The binder covers a surface of an HRDC domain-containing protein from Pseudomonadota that runs from exposed strands and a flanking helix to a neighbouring patch of helices and loops. The starting design, 76 residues long, lays two helices and their connecting loop across it.

Target: MKQKFFRIPVANPEGIEADLNAFCDQHRVSNVDKQFVADAANSFWAVCVTWSDNEGSLAGSSFKRTTNPKTGKIDYKEVLNDDDFIVFSRLRELRKNIAERDGIAAYNVFTNEQLAAIVQRRISSKTALMEVDGIGQTRADKYGDAFLECLQTLVVPNPANETHPDHP

Starting design: SSADEEALEEIIDALELAYELDIRINPRLGRRMFPDDEEDYEYFLRRQGGQSIAILARLAVLREELRRARRRRRRR

Predicted structure:
Amino acid sequence: MKQKFFRIPVANPEGIEADLNAFCDQHRVSNVDKQFVADAANSFWAVCVTWSDNEGSLAGSSFKRTTNPKTGKIDYKEVLNDDDFIVFSRLRELRKNIAERDGIAAYNVFTNEQLAAIVQRRISSKTALMEVDGIGQTRADKYGDAFLECLQTLVVPNPANETHPDHP
Amino acid sequence: SSADEEALEEIIDALELAYELDIRINPRLGRRMFPDDEEDYEYFLRRQGGQSIAILARLAVLREELRRARRRRRRR
Repeated sequence: MKQKFFRIPVANPEGIEADLNAFCDQHRVSNVDKQFVADAANSFWAVCVTWSDNEGSLAGSSFKRTTNPKTGKIDYKEVLNDDDFIVFSRLRELRKNIAERDGIAAYNVFTNEQLAAIVQRRISSKTALMEVDGIGQTRADKYGDAFLECLQTLVVPNPANETHPDHP
Repeated sequence: SSADEEALEEIIDALELAYELDIRINPRLGRRMFPDDEEDYEYFLRRQGGQSIAILARLAVLREELRRARRRRRRR
């Protein structure tokens, strides 16, 4: 993860604002912190952008129709089977609650792609959780137990028995 | 207008421009970071709103100072 700083003057901001927009179009930005610095006519926004040097992710988004036109979102109901979608939806609710509790963005917990992978791979241990792309030791230690516990609750008994959707 | 009033007007103008810039960039950044997740987008905007509120609060104080300075120059 790298950081880039912009100084956006409040008087005639368009040049630096355009630079910021162009940078965010060409890089995968994971966080933005802004601080207003008052200095009368010389006032500015100090902007710190946290980003990765993996340009492939941004290039993949440049002319994509990866979302359902109805909602403008990836339709995980089409990506996941019915059972997995139910579990995915519950994990999204947990993620939202944790993010609100901790005052952070939900993607800072786990991304939708990471949650989908957790569900599809039937992850049940912290070691397996860290095998998901972009989940490292820090996030697995901080949030992993809550998600693994939630998964245990949703997969009620022994997995050898309760996988039949024809049960009411 | 006096030098004091000009100084207040300059600070007020800078804060108004800061507010306008903040409310313009935050949605663009949020849509870039969260193109397919409305909940994350709304959370990001809500988190950014604290600074917007602080700017508006400061503007209210400075605008009252300017009004007082203008009254003192005219009446006193």

All structures and effects described here come from computational prediction, not from experiment. Each step is compared with the reference, the best design up to that point. Target residues are labelled as such; all others belong to the binder.

## Step 1

E5→I/R32→K/R47→Q replaces E5, which has no steady contact, R47, which grazes the target, and R32, which packs against target C24 and forms a salt bridge with target D25. The combination is predicted to be tolerated, and the reference stays. K32 loses the target C24 contact and a backbone hydrogen bond but keeps the salt bridge, so lysine appears an adequate substitute.

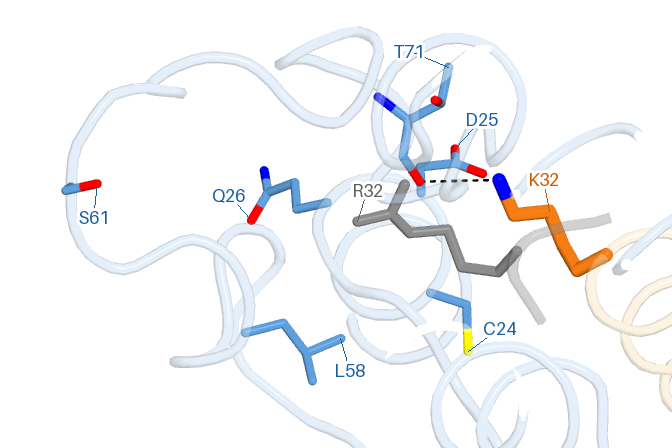
R32→K near target C24 and D25, with the old side chain gray, the new one orange and target residues blue. Only one of the repeated predictions is pictured each time, with dashes for its possible hydrogen bonds; only those that persist from model to model count as bonds in the text.

## Step 2

In I11→Y/I25→V/D37→Q, I11 rests on target A40, I25 lies against target E17 and K34, and D37 pairs with target R92 and R95. Predicted affinity decreases sharply, and the variant is dropped. No reliable pose emerges, though lost charge pairing and altered packing are both plausible causes.

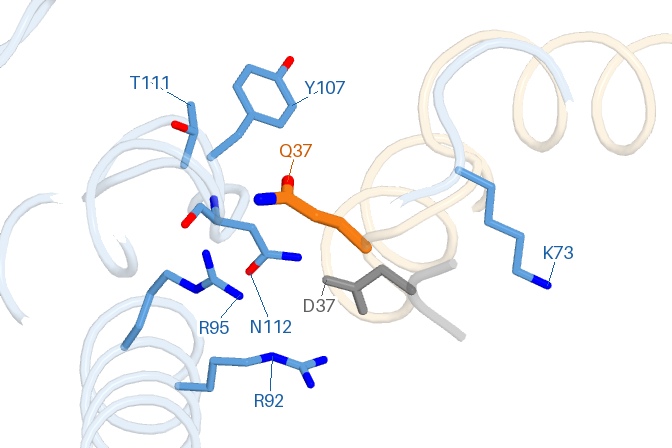
D37→Q near target R92, R95 and N112.

## Step 3

E10→D/I11→V/I25→V shortens the same two isoleucines, along with E10, which skims target A41. The modelled interaction gets much weaker, without a dependable pose, so the starting design remains the reference. I25→V is shared with step 2, suggesting that valine is too short here, but both variants also alter I11.

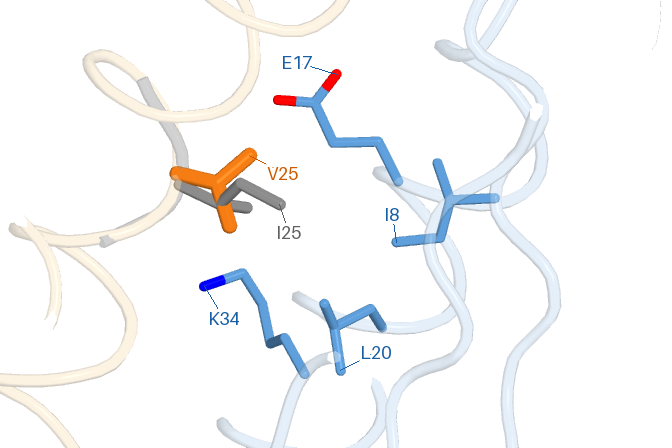
I25→V overlaid on the reference pose, near target E17 and K34.

## Step 4

A7→R/I25→L/D36→N changes the non-contacting A7, I25 on target E17 and K34, and loop residue D36, which only brushes target K73, I74 and N112. This set is predicted to be advantageous and becomes the reference. R7 makes no steady contact, and L25 keeps the old packing. N36 packs on target I74 and forms a backbone-to-backbone hydrogen bond with it. A better seated loop may explain the gain, even though D37 loses its salt bridges.

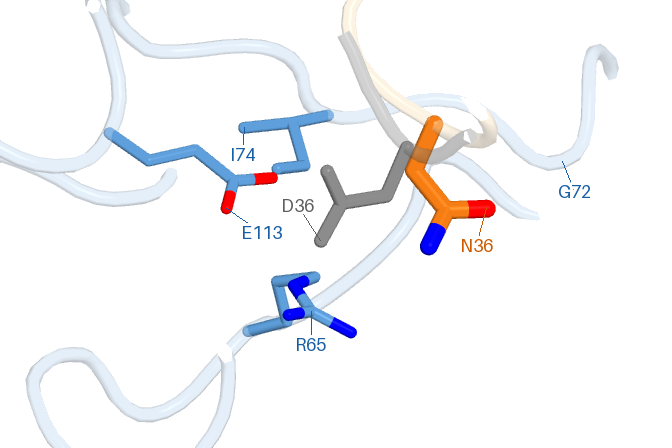
D36→N near target G72 and I74, with the old binder overlaid on the new pose.

## Step 5

A18→G/R32→K/N36→D alters A18 on target F36 and W45, R32 on target C24, and N36 on target I74. Predicted affinity decreases steeply, and the reference is kept. The binder shifts: G18 no longer packs on the aromatic pair, and D36 trades target I74 for K73. Since R32→K was tolerated earlier, the likelier causes are the reversal at 36 and the glycine, which removes a methyl group and tends to loosen helices.

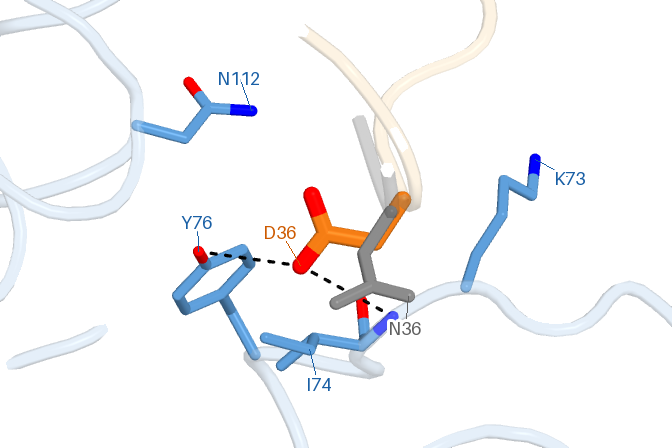
N36→D near target K73 and I74, with the old binder overlaid on the new pose.

## Step 6

R28→K/L29→K/E38→D affects R28, which engages target N21 and D25, L29, which sits on target L20 and V32, and E38, which touches target K73. The set is predicted to be severely damaging and is discarded. The pose is uncertain, but placing a charged lysine against two hydrophobic side chains is a likely cost.

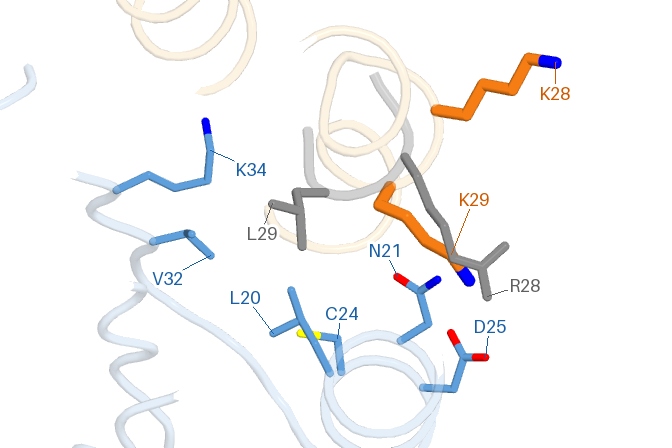
R28→K/L29→K overlaid on the reference pose, near target L20, N21, D25 and V32.

## Step 7

Before L21→R/E38→K/F44→P, L21 nestles among target I8, P13, E17 and W45, E38 meets target K73, and F44 lies on target Y107. The modelled interaction becomes far weaker, leaving the reference unchanged. No credible pose results, and each substitution could be responsible: arginine enters a mostly nonpolar site, lysine faces a like charge, and proline interrupts the second helix.

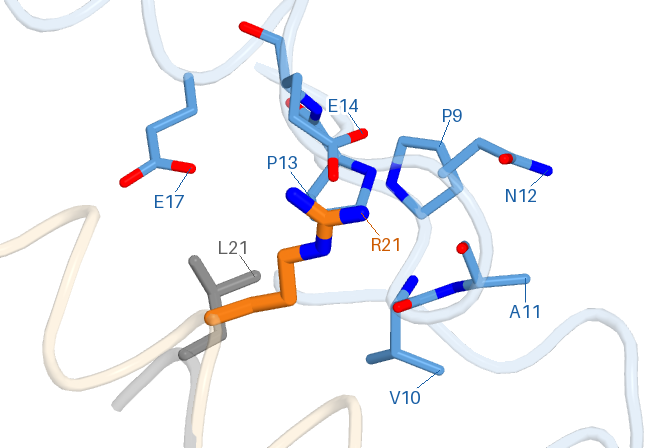
L21→R overlaid on the reference pose, near target V10, P13 and E17.

## Step 8

R32→F/M33→L replaces R32, which packs on target C24 and hydrogen-bonds to its backbone, and M33, which contacts target V29, N31, V32 and Y107. Predicted affinity increases, and the pair is carried forward. F32 spreads over target N21, C24 and D25, while L33 gains target S30 and loses Y107. R28 also forms a salt bridge with target E17. The ring's broad contact with the target helix may drive the gain, although it is not tested alone.

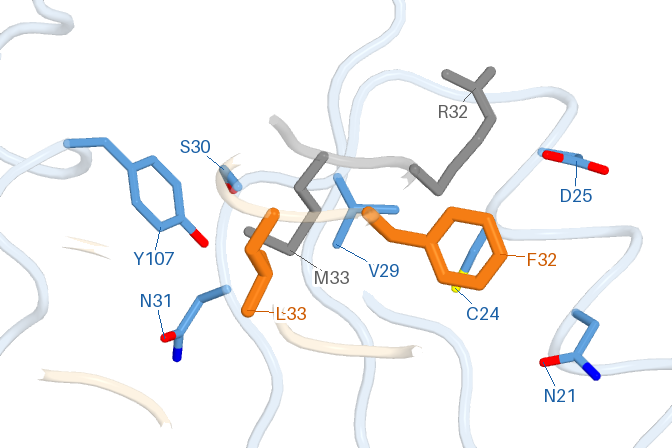
R32→F/M33→L near target N21, C24, D25, V29 and N31.

## Step 9

E10→Y/L33→F/F34→K targets E10 beside target A41, L33 along target V29 to V32, and F34 on target Y107. The modelled interaction weakens greatly, and the step 8 design stays. With no reliable pose, the cause is open: phenylalanine may crowd the strand, and lysine gives up an aromatic contact.

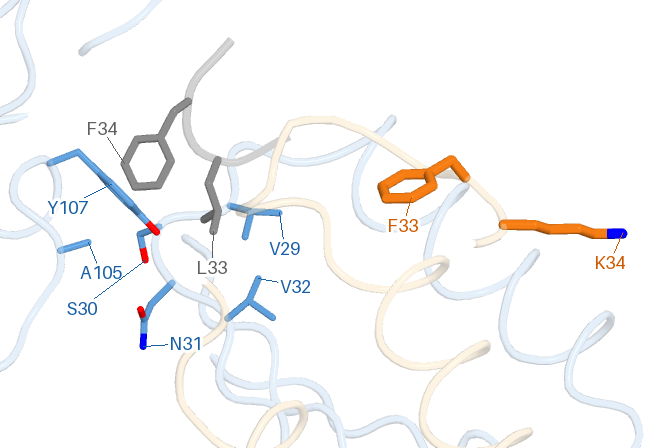
L33→F/F34→K overlaid on the reference pose, near target V29, N31, V32 and Y107.

## Step 10

R24→V/F32→L/E39→M changes F32 on the target helix and two salt-bridging residues, R24 with target E17 and E39 with target R92. These substitutions are predicted to be highly damaging and are not kept. The binder cannot be placed with confidence. Removing both charge pairs could account for this, whatever the smaller residue at 32 contributes.

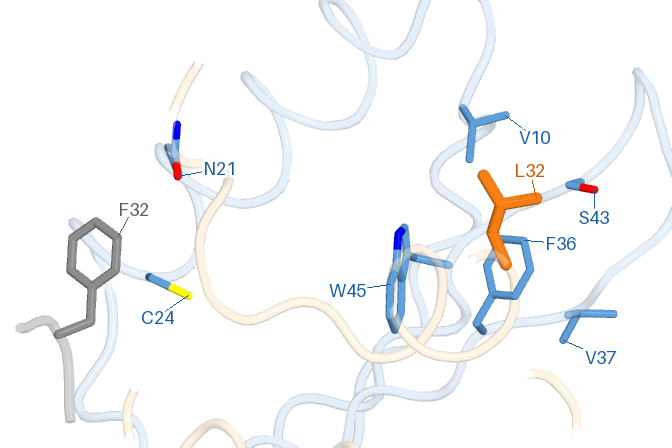
F32→L overlaid on the reference pose, with target N21 and C24 among the residues drawn.

## Step 11

A18→F/F32→Q/E38→R replaces A18 against target F36 and W45, F32 over target N21, C24 and D25, and E38 next to target K73. A large decrease in predicted affinity leaves the reference in place. No firm pose is available, but a ring may not fit where alanine sat, glutamine offers less nonpolar surface, and arginine may repel target K73.

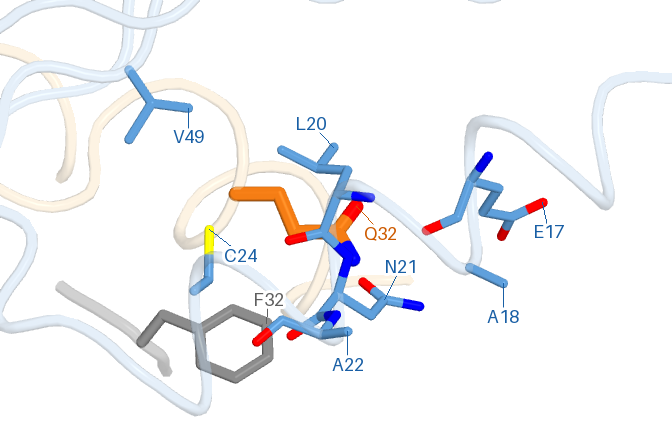
F32→Q overlaid on the reference pose, near target L20, N21 and C24.

## Step 12

S2→A/L33→M/Y43→E involves the non-contacting S2, L33 on target V29 to V32, and Y43, which grazes target I104 and A105. The modelled interaction gets stronger, making this the new reference. A2 has no steady contact, but M33, E43 and the unchanged D40 all pack on target Y107, and N36 adds a hydrogen bond to the backbone of target G72. Closer packing around the tyrosine may be the reason, although R31 now approaches the like-charged target K73.

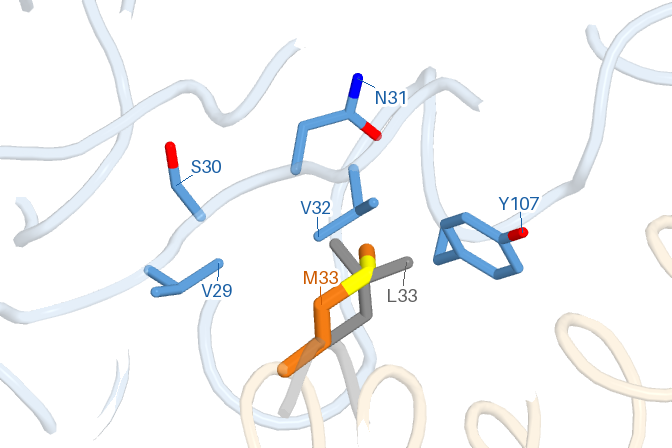
L33→M near target N31, V32 and Y107.

## Step 13

R24→K/M33→V shortens R24, paired with target E17, and M33, which spans target N31, V32 and Y107. Predicted affinity decreases markedly, so the variant is set aside. K24 keeps the salt bridge, but V33 loses target Y107, the pose shifts, and N36 loses its hydrogen bonds to target G72 and I74. The short, β-branched valine is the likelier cause, perhaps by unsettling the adjacent loop.

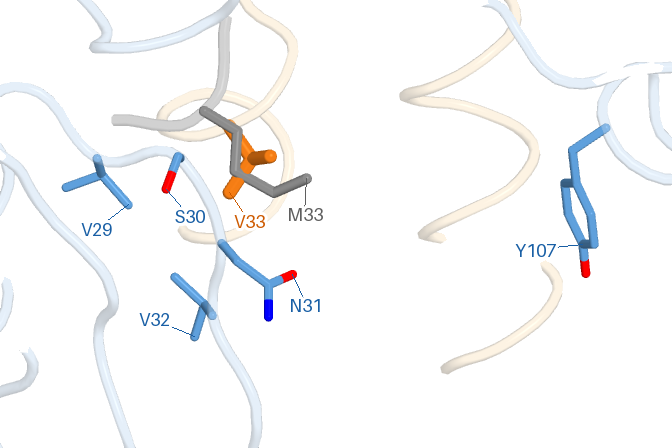
M33→V near target N31, V32 and Y107.

## Step 14

D13→R/D22→N/M33→L changes the non-contacting D13, D22, which pairs with target K34 and packs on target W45, and M33 again. The modelled interaction is essentially unchanged, and the reference stays. N22 replaces the salt bridge with a hydrogen bond, and L33 trades target Y107 for V29 and S30. Leucine thus seems about as suitable as methionine, so reaching the tyrosine from position 33 is probably not essential.

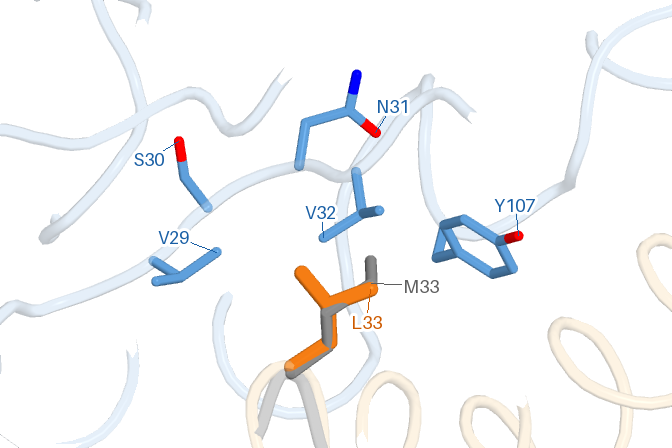
M33→L near target V29, S30, N31 and V32.

## Step 15

R46→E/Q51→H replaces R46, which has no steady contact, and Q51, which packs on target W45. Both together are predicted to be tolerated, without displacing the reference. Neither new residue holds a steady contact, while E43 gains a hydrogen bond to the backbone of target A106. The Q51 contact appears dispensable in this setting.

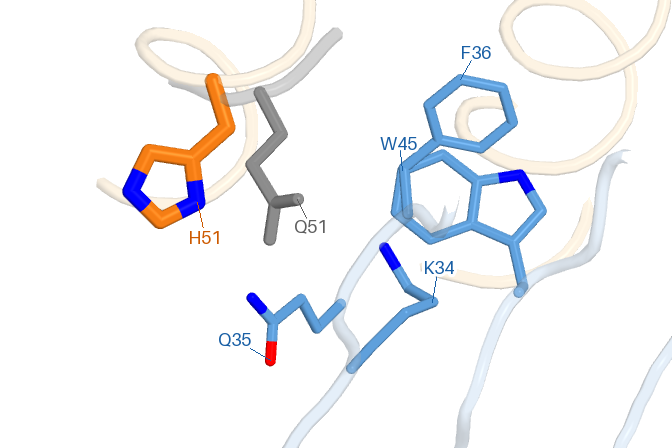
Q51→H near target K34, F36 and W45.

## Step 16

E10→Q/Q51→H combines the same substitution beside target W45 with one at E10, which has no steady contact in this reference. The modelled interaction gets much weaker, and the variant is dropped. Neither new residue touches the target steadily. N36 loses its hydrogen bond to target G72, but it also did so in step 15, so the contacts do not explain the difference.

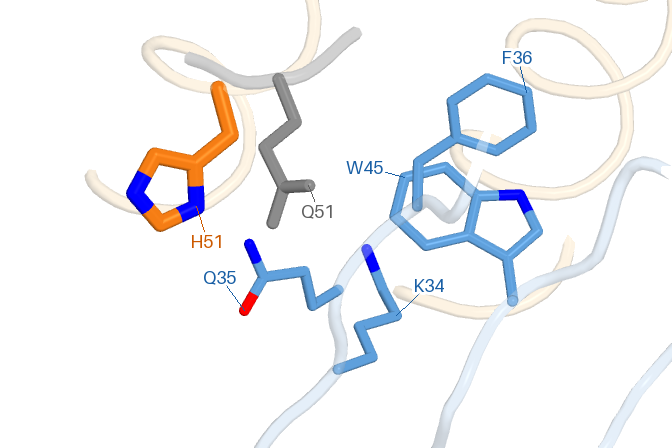
Q51→H near target Q35, F36 and W45.

## What the predictions favor

The best design is that of step 12, which carries S2→A/A7→R/I25→L/R32→F/D36→N/Y43→E. Its interface is confidently modelled, and its predicted affinity is far higher than at the start.

Final design: SAADEERLEEIIDALELAYELDIRLNPRLGRFMFPNDEEDYEEFLRRQGGQSIAILARLAVLREELRRARRRRRRR

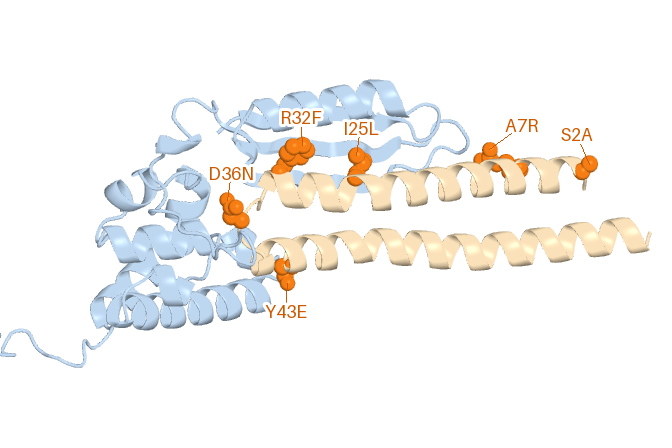
The final complex, with the target pale blue, the binder pale orange and side chains that differ from the start as orange spheres.

On the first helix, the predictions favor a small alanine at 18 against target F36 and W45, leucines at 21, 25 and 29, phenylalanine at 32 over target C24, and methionine or leucine at 33 beside target V32. Polar partners border this packing: an acid or amide at 22 for target K34, and positive residues at 24 and 28 for target E17.

In the loop and second helix, they favor N36 against target I74, F34, E43 and F44 around target Y107, and acids at 39 and 40 facing target R92 and R95.

Because substitutions were always combined, the warnings are inferences. The predictions argue against charges at 21 or 29, glycine or a bulky ring at 18, valine at 25 or 33, phenylalanine at 33, positive residues at 38 near target K73, and proline within the second helix.